Substitutions in an antibody Fv modelled against a Psychrobacter LysR family transcriptional regulator

Target sequence, possibly a single domain of the regulator: MLDELIKIDIKTLRSFMAIVECQGVTAAQSRLNVTTSVISGHLTHLEDRLGMTLCHRGRAGFKLTEDGAAVYEACLSFTEAVASFQHQLHYIRQLDSVRGGHIRLCLIDQMPTLFL

Starting Fv: VH: EVQLVESGGGLVQPGGSLRLSCAASGFTFSDTWMHWVRQAPGKGLEWVAYINLISGITSYADSVKGRFTISADTSKNTAYLQMNSLRAEDTAVYYCARSYISSGGYLIFAMDYWGQGTLVTVSS VL: DIQMTQSPSSLSASVGDRVTITCRASQSSIHYIAWYQQKPGKAPKLLIYSGTKLESGVPSRFSGSRSGTDFTLTISSLQPEDFATYYCQQGFVGQPWTFGQGTKVEIK

Computed backbone of the complex, before any changes:
């Protein structure tokens, strides 16, 4: 399990998710403050690792493939699991330091590490 | 508290025009998708359009393409639906809704908050 | 061109009954299904998103499931406040969003 996660470059997932949410590379590069070549390289790298075509980009604009839709759904599940894990770690830290106060970890919403 | 308030509905003649407004509050408007969804009397829900406020990209149902225009003014936290060349079959309650942005800022392709709707009646 | 075929169109049930409503997608590539409840004169309310995930504040008696192109909304023990019309919805980038035709759940 973890060995397979180490092979996944989180930056490529971050770029793919941004392309989907912004519906295109231009807005995604602006939102992530990176160049078109960085975004395109990340998408190509992710597609190569997965053996899938996730989206088409051309003069007709951005279009997500069936595989792209499935991968984005998996990305949402992954970031939710990461957020839950981070919440558990924050709770553990608060227990170490909270011996006289109340815990505020329940106010930390699930935030994907890909956008921090 | 998230609120969406539609306005601008009313009676209009076939071939006429009407502009609906959706005033939004309680969330970061520019980070969302805004939708219009309509419901003819006694009928089911019909999706009309969205605007992706992150990128400005729009999408329309085939039944309204070329006649309706969705837009937004982020300085006013307001989405709009410009309806032209209105037909009797456009008679409906029009809801605005937002696409969900989770606490992590992800689009989930669902509408988590809806306005109460504004009635548009197209008749002679 | 994605159609969502919802069944049944109506059903009668008693408080405490287990109720299931099915929505079938016209294409196998559909991954993003939401379920809504609508009471007369009210706006729809989101219950389930992404096929199976419960929206915040929605009672745990509501659940969603998926088998291939079939998506199911289940109410494990029907309550008086659950008598309403239910809609499934698909939505994605680059295509029109569509609703099923609805299922009216009525008191028996």
């Amino acid at each position: 399990m973890l060995d397979e996660l180490i092979k996944i470059d989180i930056k490529t997932l971050r770029s793919f998710m941004a392309i989907v949410e912004c519906q295109g590379v231009t807005a995604a590069q602006s939102r992530l403050n990176v160049t078109t070549s960085v975004i395109s390289g990340h998408l190509t790298h992710l597609e190569d690792r997965l053996g899938m075509t996730l989206c088409h980009r051309g003069r007709a604009g951005f279009k997500l493939t069936e595989d792209g839709a499935a991968v984005y759904e998996a990305c949402l599940s992954f970031t939710e699991a990461v957020a839950s894990f981070q919440h558990q770690l924050h709770y553990i830290r608060q227990l170490d330091s909270v011996r006289g106060g109340h815990i505020r970890l329940c106010l930390i919403d699930q935030m994907p590490t890909l956008f921090l | 508290e998230v609120q969406l308030v539609e306005s601008g509905g009313g009676l209009v003649q076939p071939g006429g025009s009407l502009r609906l407004s959706c005033a939004a509050s309680g969330f970061t408007f520019s980070d969302t998708w805004m939708h219009w969804v309509r419901q003819a009397p006694g009928k089911g829900l019909e999706w009309v359009a969205y605007i992706n406020l992150i990128s400005g990209i729009t999408s329309y149902a085939d039944s309204v393409k070329g006649r309706f225009t969705i837009s937004a003014d982020t300085s006013k936290n307001t989405a709009y639906l410009q309806m032209n060349s209105l037909r009797a079959e456009d008679t409906a309650v029009y809801y605005c809704a937002r696409s969900y942005i989770s606490s992590g800022g992800y689009l989930i392709f669902a509408m988590d908050y809806w306005g109460q709707g504004t009635l548009v009646t197209v008749s002679s | 061109d994605i159609q969502m075929t919802q069944s049944p169109s109506s059903l009668s049930a008693s408080v405490g009954d287990r109720v299931t409503i099915t929505c079938r997608a016209s294409q196998s590539s559909i991954h993003y299904i939401a379920w809504y409840q609508q009471k007369p004169g009210k706006a729809p309310k989101l219950l389930i998103y992404s096929g199976t995930k419960l929206e915040s504040g929605v009672p745990s008696r509501f659940s969603g499931s998926r088998s291939g192109t079939d998506f199911t909304l289940t109410i494990s023990s029907l309550q008086p406040e659950d008598f309403a019309t239910y809609y499934c919805q698909q939505g994605f980038v680059g295509q029109p969003w569509t609703f099923g035709q609805g299922t009216k759940v009525e008191i028996k």

The site was largely helical. In the starting model, heavy-chain CDR-H2 and W33 gathered around target E21, C22 and the loop residue Q23, while CDR-H3 and the light chain covered target M17, L64 and the helical stretch from A69 to E80. Residues were numbered sequentially along each chain, without an antibody numbering scheme. Nothing was measured: all structures and effects on binding were computed. Each mutant was made from, and compared with, the best design up to that point, termed the reference.

(1) Heavy S55I gave a far looser predicted hold on the target than the reference. In CDR-H2, the serine had rested against target C22 and hydrogen-bonded to its backbone. The mutant could not be placed on the target with confidence, so its contacts were unknown. Isoleucine lacks a hydroxyl and is bulkier, which suggested that this close approach to the backbone called for a small polar residue.

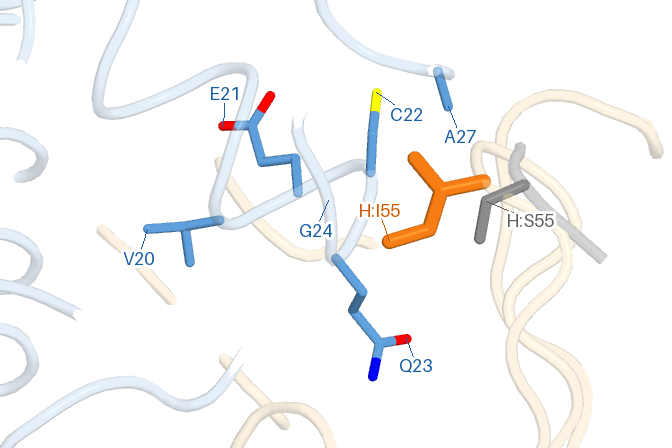
Heavy S55I, laid onto the reference pose near target E21, C22 and Q23, with the old side chain gray, the new one orange and target residues blue. Dashes in these pictures mark polar contacts in a single prediction; the description keeps to bonds found in a majority of the models.

(2) Heavy S103E with light S29K/Y32T left the Fv about as sticky as before in the model, and the reference was retained. Heavy 103 made no lasting contact in either form, and light K29 touched target E66 as the serine had. Light Y32, in CDR-L1, had lain along target A69, Y72 and E73 and hydrogen-bonded to the backbone there, whereas threonine made no persistent contact. Heavy I54 also lost target R31, and heavy S55 ceased to nestle against target C22. The contacts did not explain why these losses cost so little, and compensation among the substitutions remained possible.

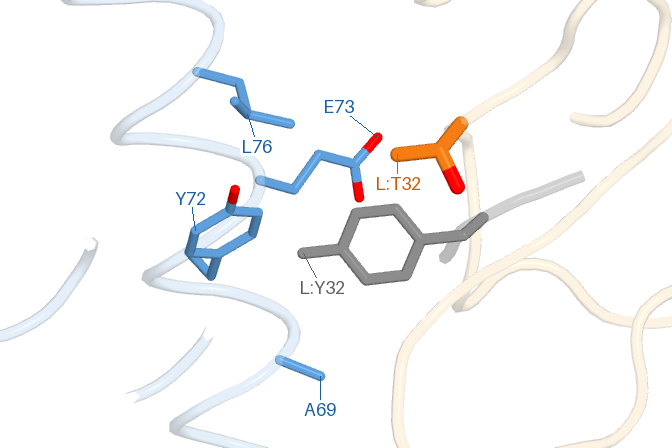
Light Y32T beside target A69, Y72, E73 and L76.

(3) The heavy Y50N mutant was predicted to bind less strongly than the reference. The CDR-H2 tyrosine had formed a hydrogen bond with target Q23, and no reliable pose emerged without it. Asparagine can also make hydrogen bonds, but was probably too short to deliver its amide to the same place.

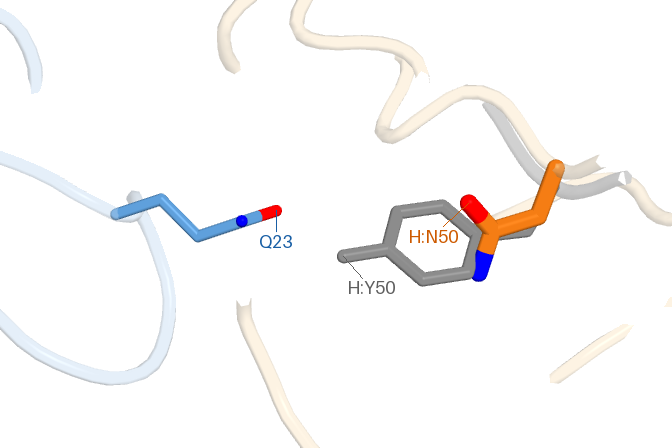
Heavy Y50N and target Q23.

(4) With heavy W33Y/L107Y and light H31Y, the computed grip on the target loosened. Heavy W33 had leaned on target Q23, the backbone of heavy L107 had hydrogen-bonded to target Y72, and light H31 had touched target A70 and hydrogen-bonded to target E73. The mutant's placement was uncertain. Tyrosine changed the size or shape of each side chain, but the loss could not be assigned to any one of them.

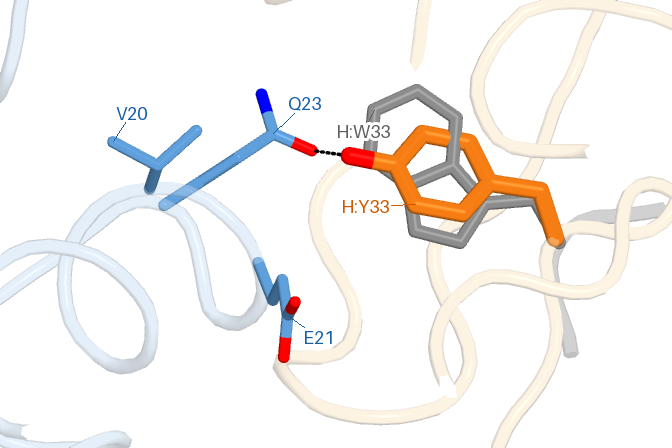
Heavy W33Y near target V20, E21 and Q23.

(5) Heavy Y50F made the Fv less sticky in the prediction and left it without a well-defined pose. Phenylalanine kept the ring and removed only the hydroxyl, the likely partner of target Q23. Together with Y50N, this implied that neither a ring nor a polar group sufficed alone: the position appeared to need a hydrogen-bonding group held at tyrosine's reach.

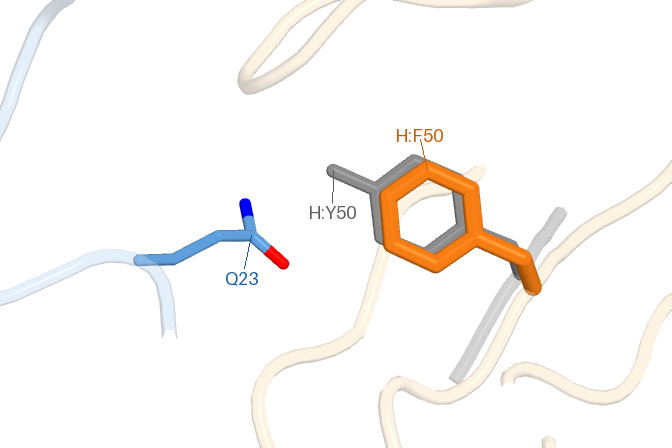
Heavy Y50F and target Q23.

(6) The heavy L107P mutant was expected to bind more weakly than the reference. This CDR-H3 residue had used its backbone to hydrogen-bond with target Y72. Proline has no amide hydrogen and restricts backbone geometry, so it may have disturbed that bond or the shape of the loop. No dependable pose was available to distinguish these possibilities.

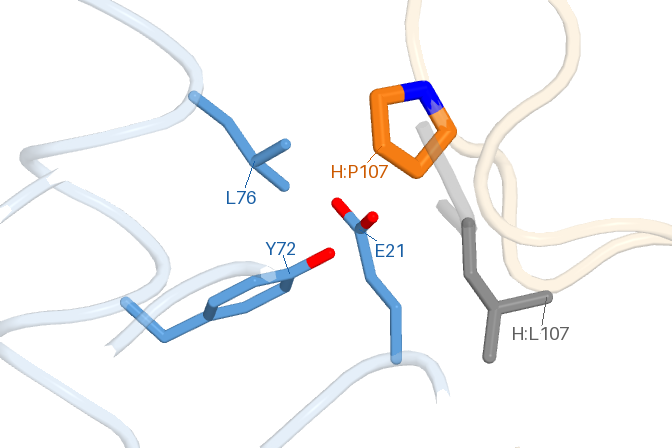
Heavy L107P near target E21, Y72 and L76.

(7) Heavy F109E slackened the modelled hold on the target. The CDR-H3 phenylalanine had sat against the ring of target Y72, and the mutant found no convincing pose. Glutamate removed an aromatic surface and brought negative charge near a helix bearing target E73; either change could have been unfavorable.

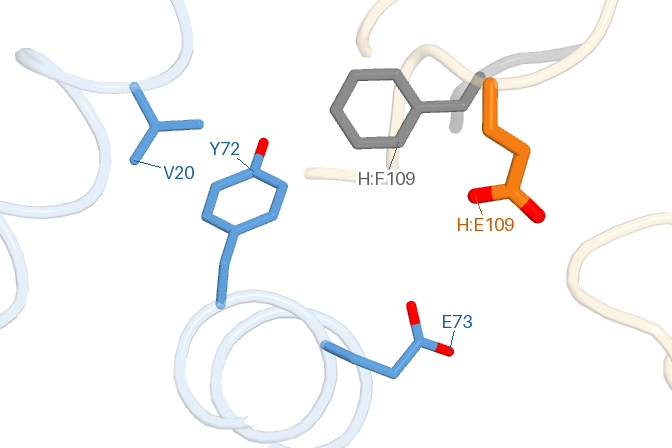
Heavy F109E near target V20, Y72 and E73.

(8) Light S50R made the Fv neither more nor less sticky, as computed, and was not carried forward. The CDR-L2 serine had only grazed target E73, whereas arginine formed salt bridges with target E73 and E80 and lay against target L76. The pose shifted, however. Light Y32 exchanged its hydrogen bonds to the target backbone for one to the E73 side chain and reached target L76, while light F92 moved from target A69 to Y72. The rearrangement, or the cost of removing water from charged groups, may have offset the new pairings.

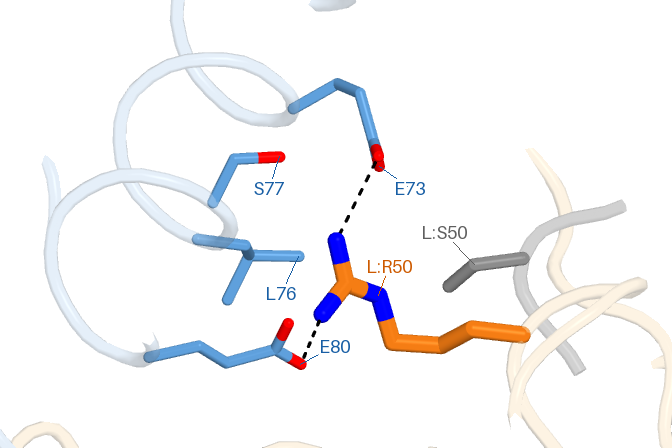
Light S50R beside target E73, L76, S77 and E80.

(9) The heavy F109W mutant was predicted to bind more strongly and became the reference. Tryptophan preserved the packing against target Y72 and added a hydrogen bond to it, presumably through the indole NH. Light Y32 gained target L76 and light F92 gained target Y72, although heavy S55 packing on target C22, light S29 contact with target E66 and the light Y32 bond to the target A69 backbone were lost. Read alongside F109E, the result suggested that this position suited an aromatic ring, preferably a broad one with a donor.

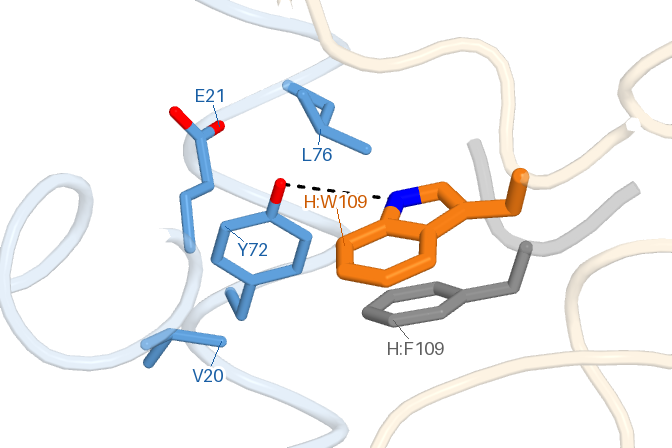
Heavy F109W among target V20, E21, Y72 and L76.

(10) Against the new reference, heavy N52Y/L107E with light H31Y had a much looser predicted hold. Heavy N52, in CDR-H2, had hydrogen-bonded to target Q23 and the E21 backbone. Heavy L107 now lay against target E21, and light H31 still bonded to target E73. No trustworthy pose resulted. A large ring at heavy 52 may have crowded the loop, and heavy E107 may have repelled target E21, but neither effect was isolated.

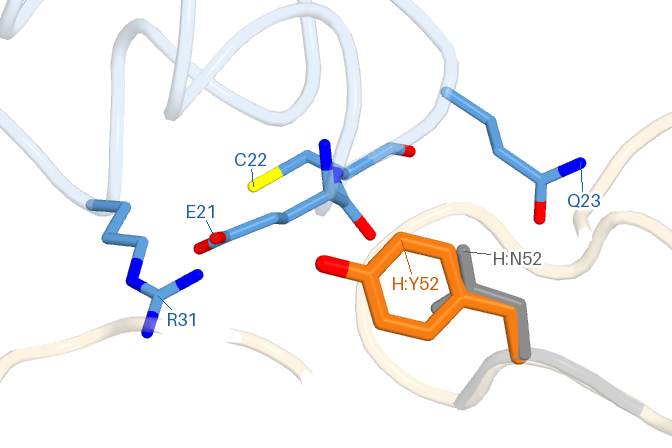
Heavy N52Y, laid onto the reference pose near target E21, C22, Q23 and R31.

(11) Heavy Y50H/N52H with light V93T rendered the Fv far less sticky in the model, and its position on the target was unresolved. All three original residues had met target Q23, heavy Y50 and N52 through hydrogen bonds and light V93, in CDR-L3, through packing that extended to target L64. Histidine offers polar atoms in a different geometry, and threonine makes a valine-sized surface more polar. The surroundings of target Q23 therefore seemed to demand a precise fit, although the individual costs were unknown.

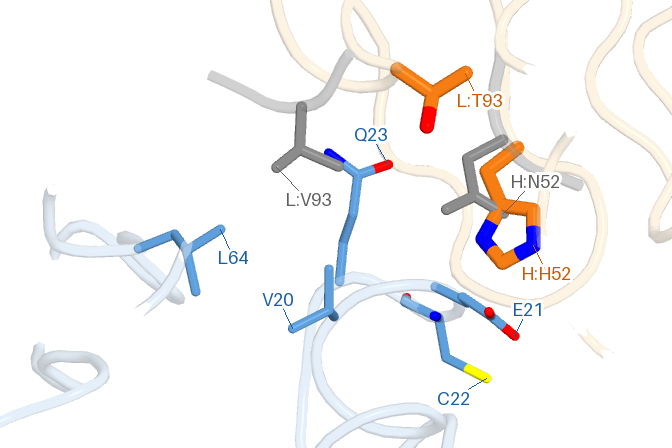
Heavy N52H and light V93T, laid onto the reference pose near target E21, C22, Q23 and L64.

(12) The mutant combining heavy I54Y/Y100R with light G94E was predicted to bind far more strongly, and all three substitutions entered the reference. In CDR-H2, heavy I54 had been touching only target C22, whereas tyrosine also reached target R31, whose long, charged side chain is a plausible partner for an aromatic ring. Light G94, in CDR-L3, had made no stable contact; glutamate settled against the strand residues K63 and L64 of the target and hydrogen-bonded to the L64 backbone. Heavy 100 had no regular contact before or after. Both new interactions could have helped, but this mutant did not separate them.

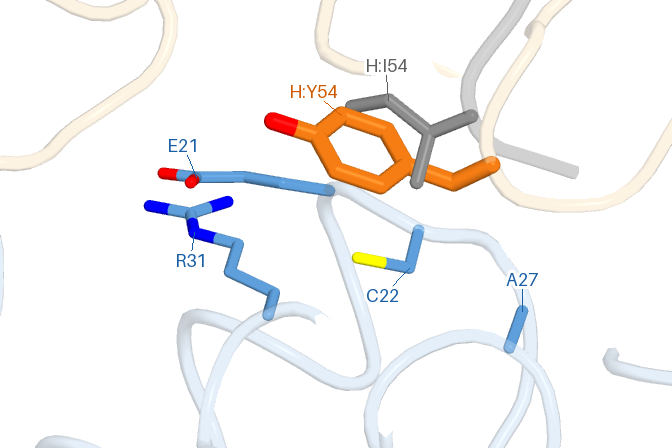
Heavy I54Y beside target E21, C22, A27 and R31.

(13) Heavy S99N firmed the computed hold further and was adopted into the reference. Neither serine nor asparagine at this CDR-H3 position maintained contact with the target. Elsewhere, heavy Y106 gained target E21, and light V93 gained target V20 and a backbone hydrogen bond to target Q23. Heavy Y106 lost its interactions with target E80, and heavy G105 its backbone bond to target R31. The benefit was probably indirect, perhaps a reseating of the loop, and this exchange of contacts did not by itself account for it.

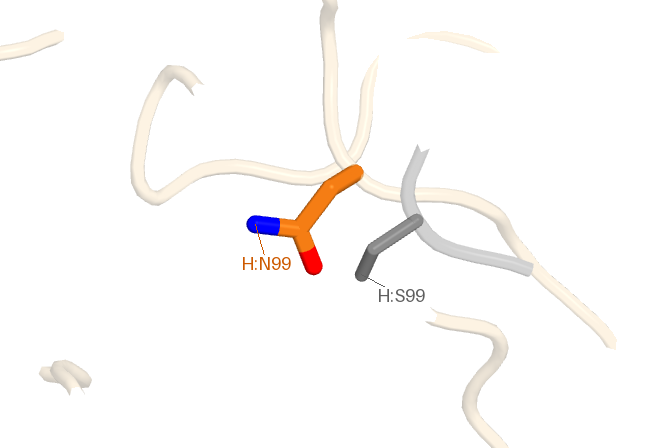
Heavy S99N, with no target residue close enough to be drawn.

(14) Light Y32N lowered the predicted stickiness of the Fv. The tyrosine had spanned target Y72 and L76, while asparagine instead touched and hydrogen-bonded to target E73. Heavy W109 lost its hydrogen bond to target Y72 and light F92 lost target V20, despite added contacts from heavy Y54, light S29 and light V93. The ring may have helped organize the cluster around target Y72. Because Y32T had been tolerated alongside other substitutions in mutant 2, any such role appeared to depend on the background.

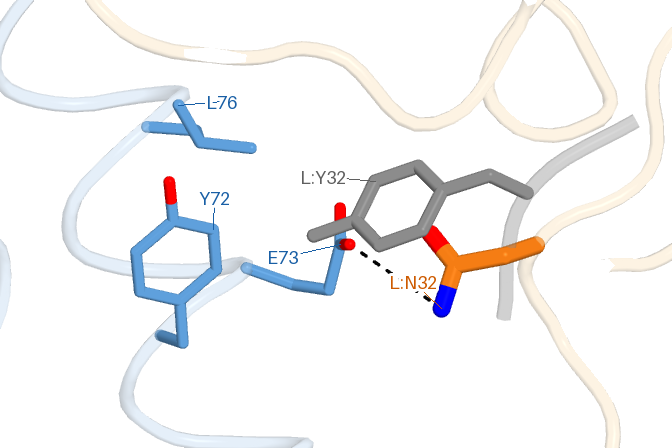
Light Y32N beside target Y72, E73 and L76.

(15) The heavy Y54I mutant, which restored the starting residue, was expected to bind less strongly than the reference. Isoleucine contacted target C22 and R31 just as tyrosine had, and heavy S55 and light Y32 even gained packing against target C22 and E73, respectively. The identity of the contacts thus did not explain the decline; the ring may simply have covered target R31 better. This reversion isolated a benefit of heavy Y54, without showing that it supplied the whole gain of mutant 12.

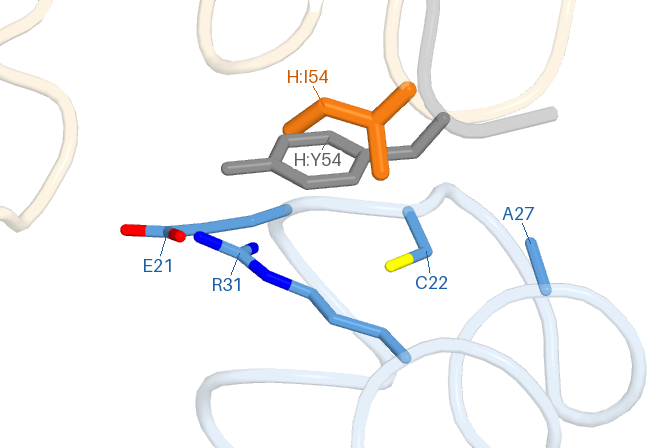
Heavy Y54I beside target E21, C22, A27 and R31.

(16) Heavy S103F/Y106K with light E94K greatly loosened the modelled hold, and no credible pose was obtained. Heavy S103 had merely brushed target A83, but heavy Y106, in CDR-H3, had spread across target M17, E21, T79 and L114. Light E94 had engaged target K63 and L64. Lysine would replace a broad ring with a flexible chain at heavy 106 and put positive charge beside target K63 at light 94. Either change, or the added bulk at heavy 103, could have been responsible.

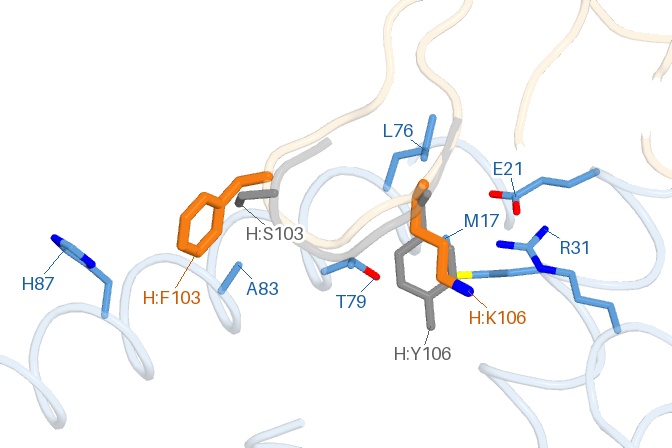
Heavy Y106K and S103F near target M17, E21, T79 and A83.

The best design overall was mutant 13, which carried heavy I54Y/S99N/Y100R/F109W and light G94E. It was predicted to bind far more strongly than the starting Fv, and its interface was modelled with confidence.

Final Fv: VH: EVQLVESGGGLVQPGGSLRLSCAASGFTFSDTWMHWVRQAPGKGLEWVAYINLYSGITSYADSVKGRFTISADTSKNTAYLQMNSLRAEDTAVYYCARNRISSGGYLIWAMDYWGQGTLVTVSS VL: DIQMTQSPSSLSASVGDRVTITCRASQSSIHYIAWYQQKPGKAPKLLIYSGTKLESGVPSRFSGSRSGTDFTLTISSLQPEDFATYYCQQGFVEQPWTFGQGTKVEIK

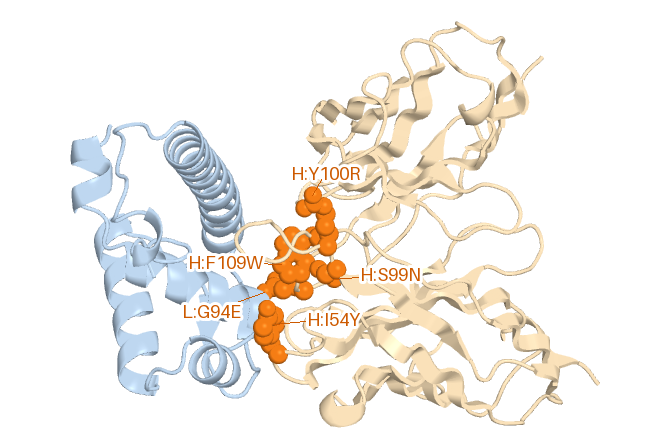
The final complex, with the target pale blue, the Fv pale orange and the side chains that differ from the start shown as orange spheres.

The predictions favored a precise polar fit around target E21, C22 and Q23, supplied by the long reach and hydroxyl of heavy Y50, the small hydroxyl-bearing heavy S55 and, on less direct evidence, the amide of heavy N52. Around this they favored aromatic surfaces: tryptophan at heavy 109 and, in the final background, tyrosine at light 32 against target Y72, with tyrosine at heavy 54 over target C22 and R31. Asparagine was preferred to serine at heavy 99 despite making no lasting contact. Heavy Y106 across target M17 and T79, and light E94 at target K63 and L64, also carried the interface, although neither was tested alone.

The models disfavored a bulky nonpolar residue at heavy 55, shortening heavy Y50 or removing its hydroxyl, proline at heavy 107 and an acid at heavy 109. Combined substitutions around target Q23 also fared poorly, and extra salt bridges from light 50 to target E73 and E80 brought no predicted gain.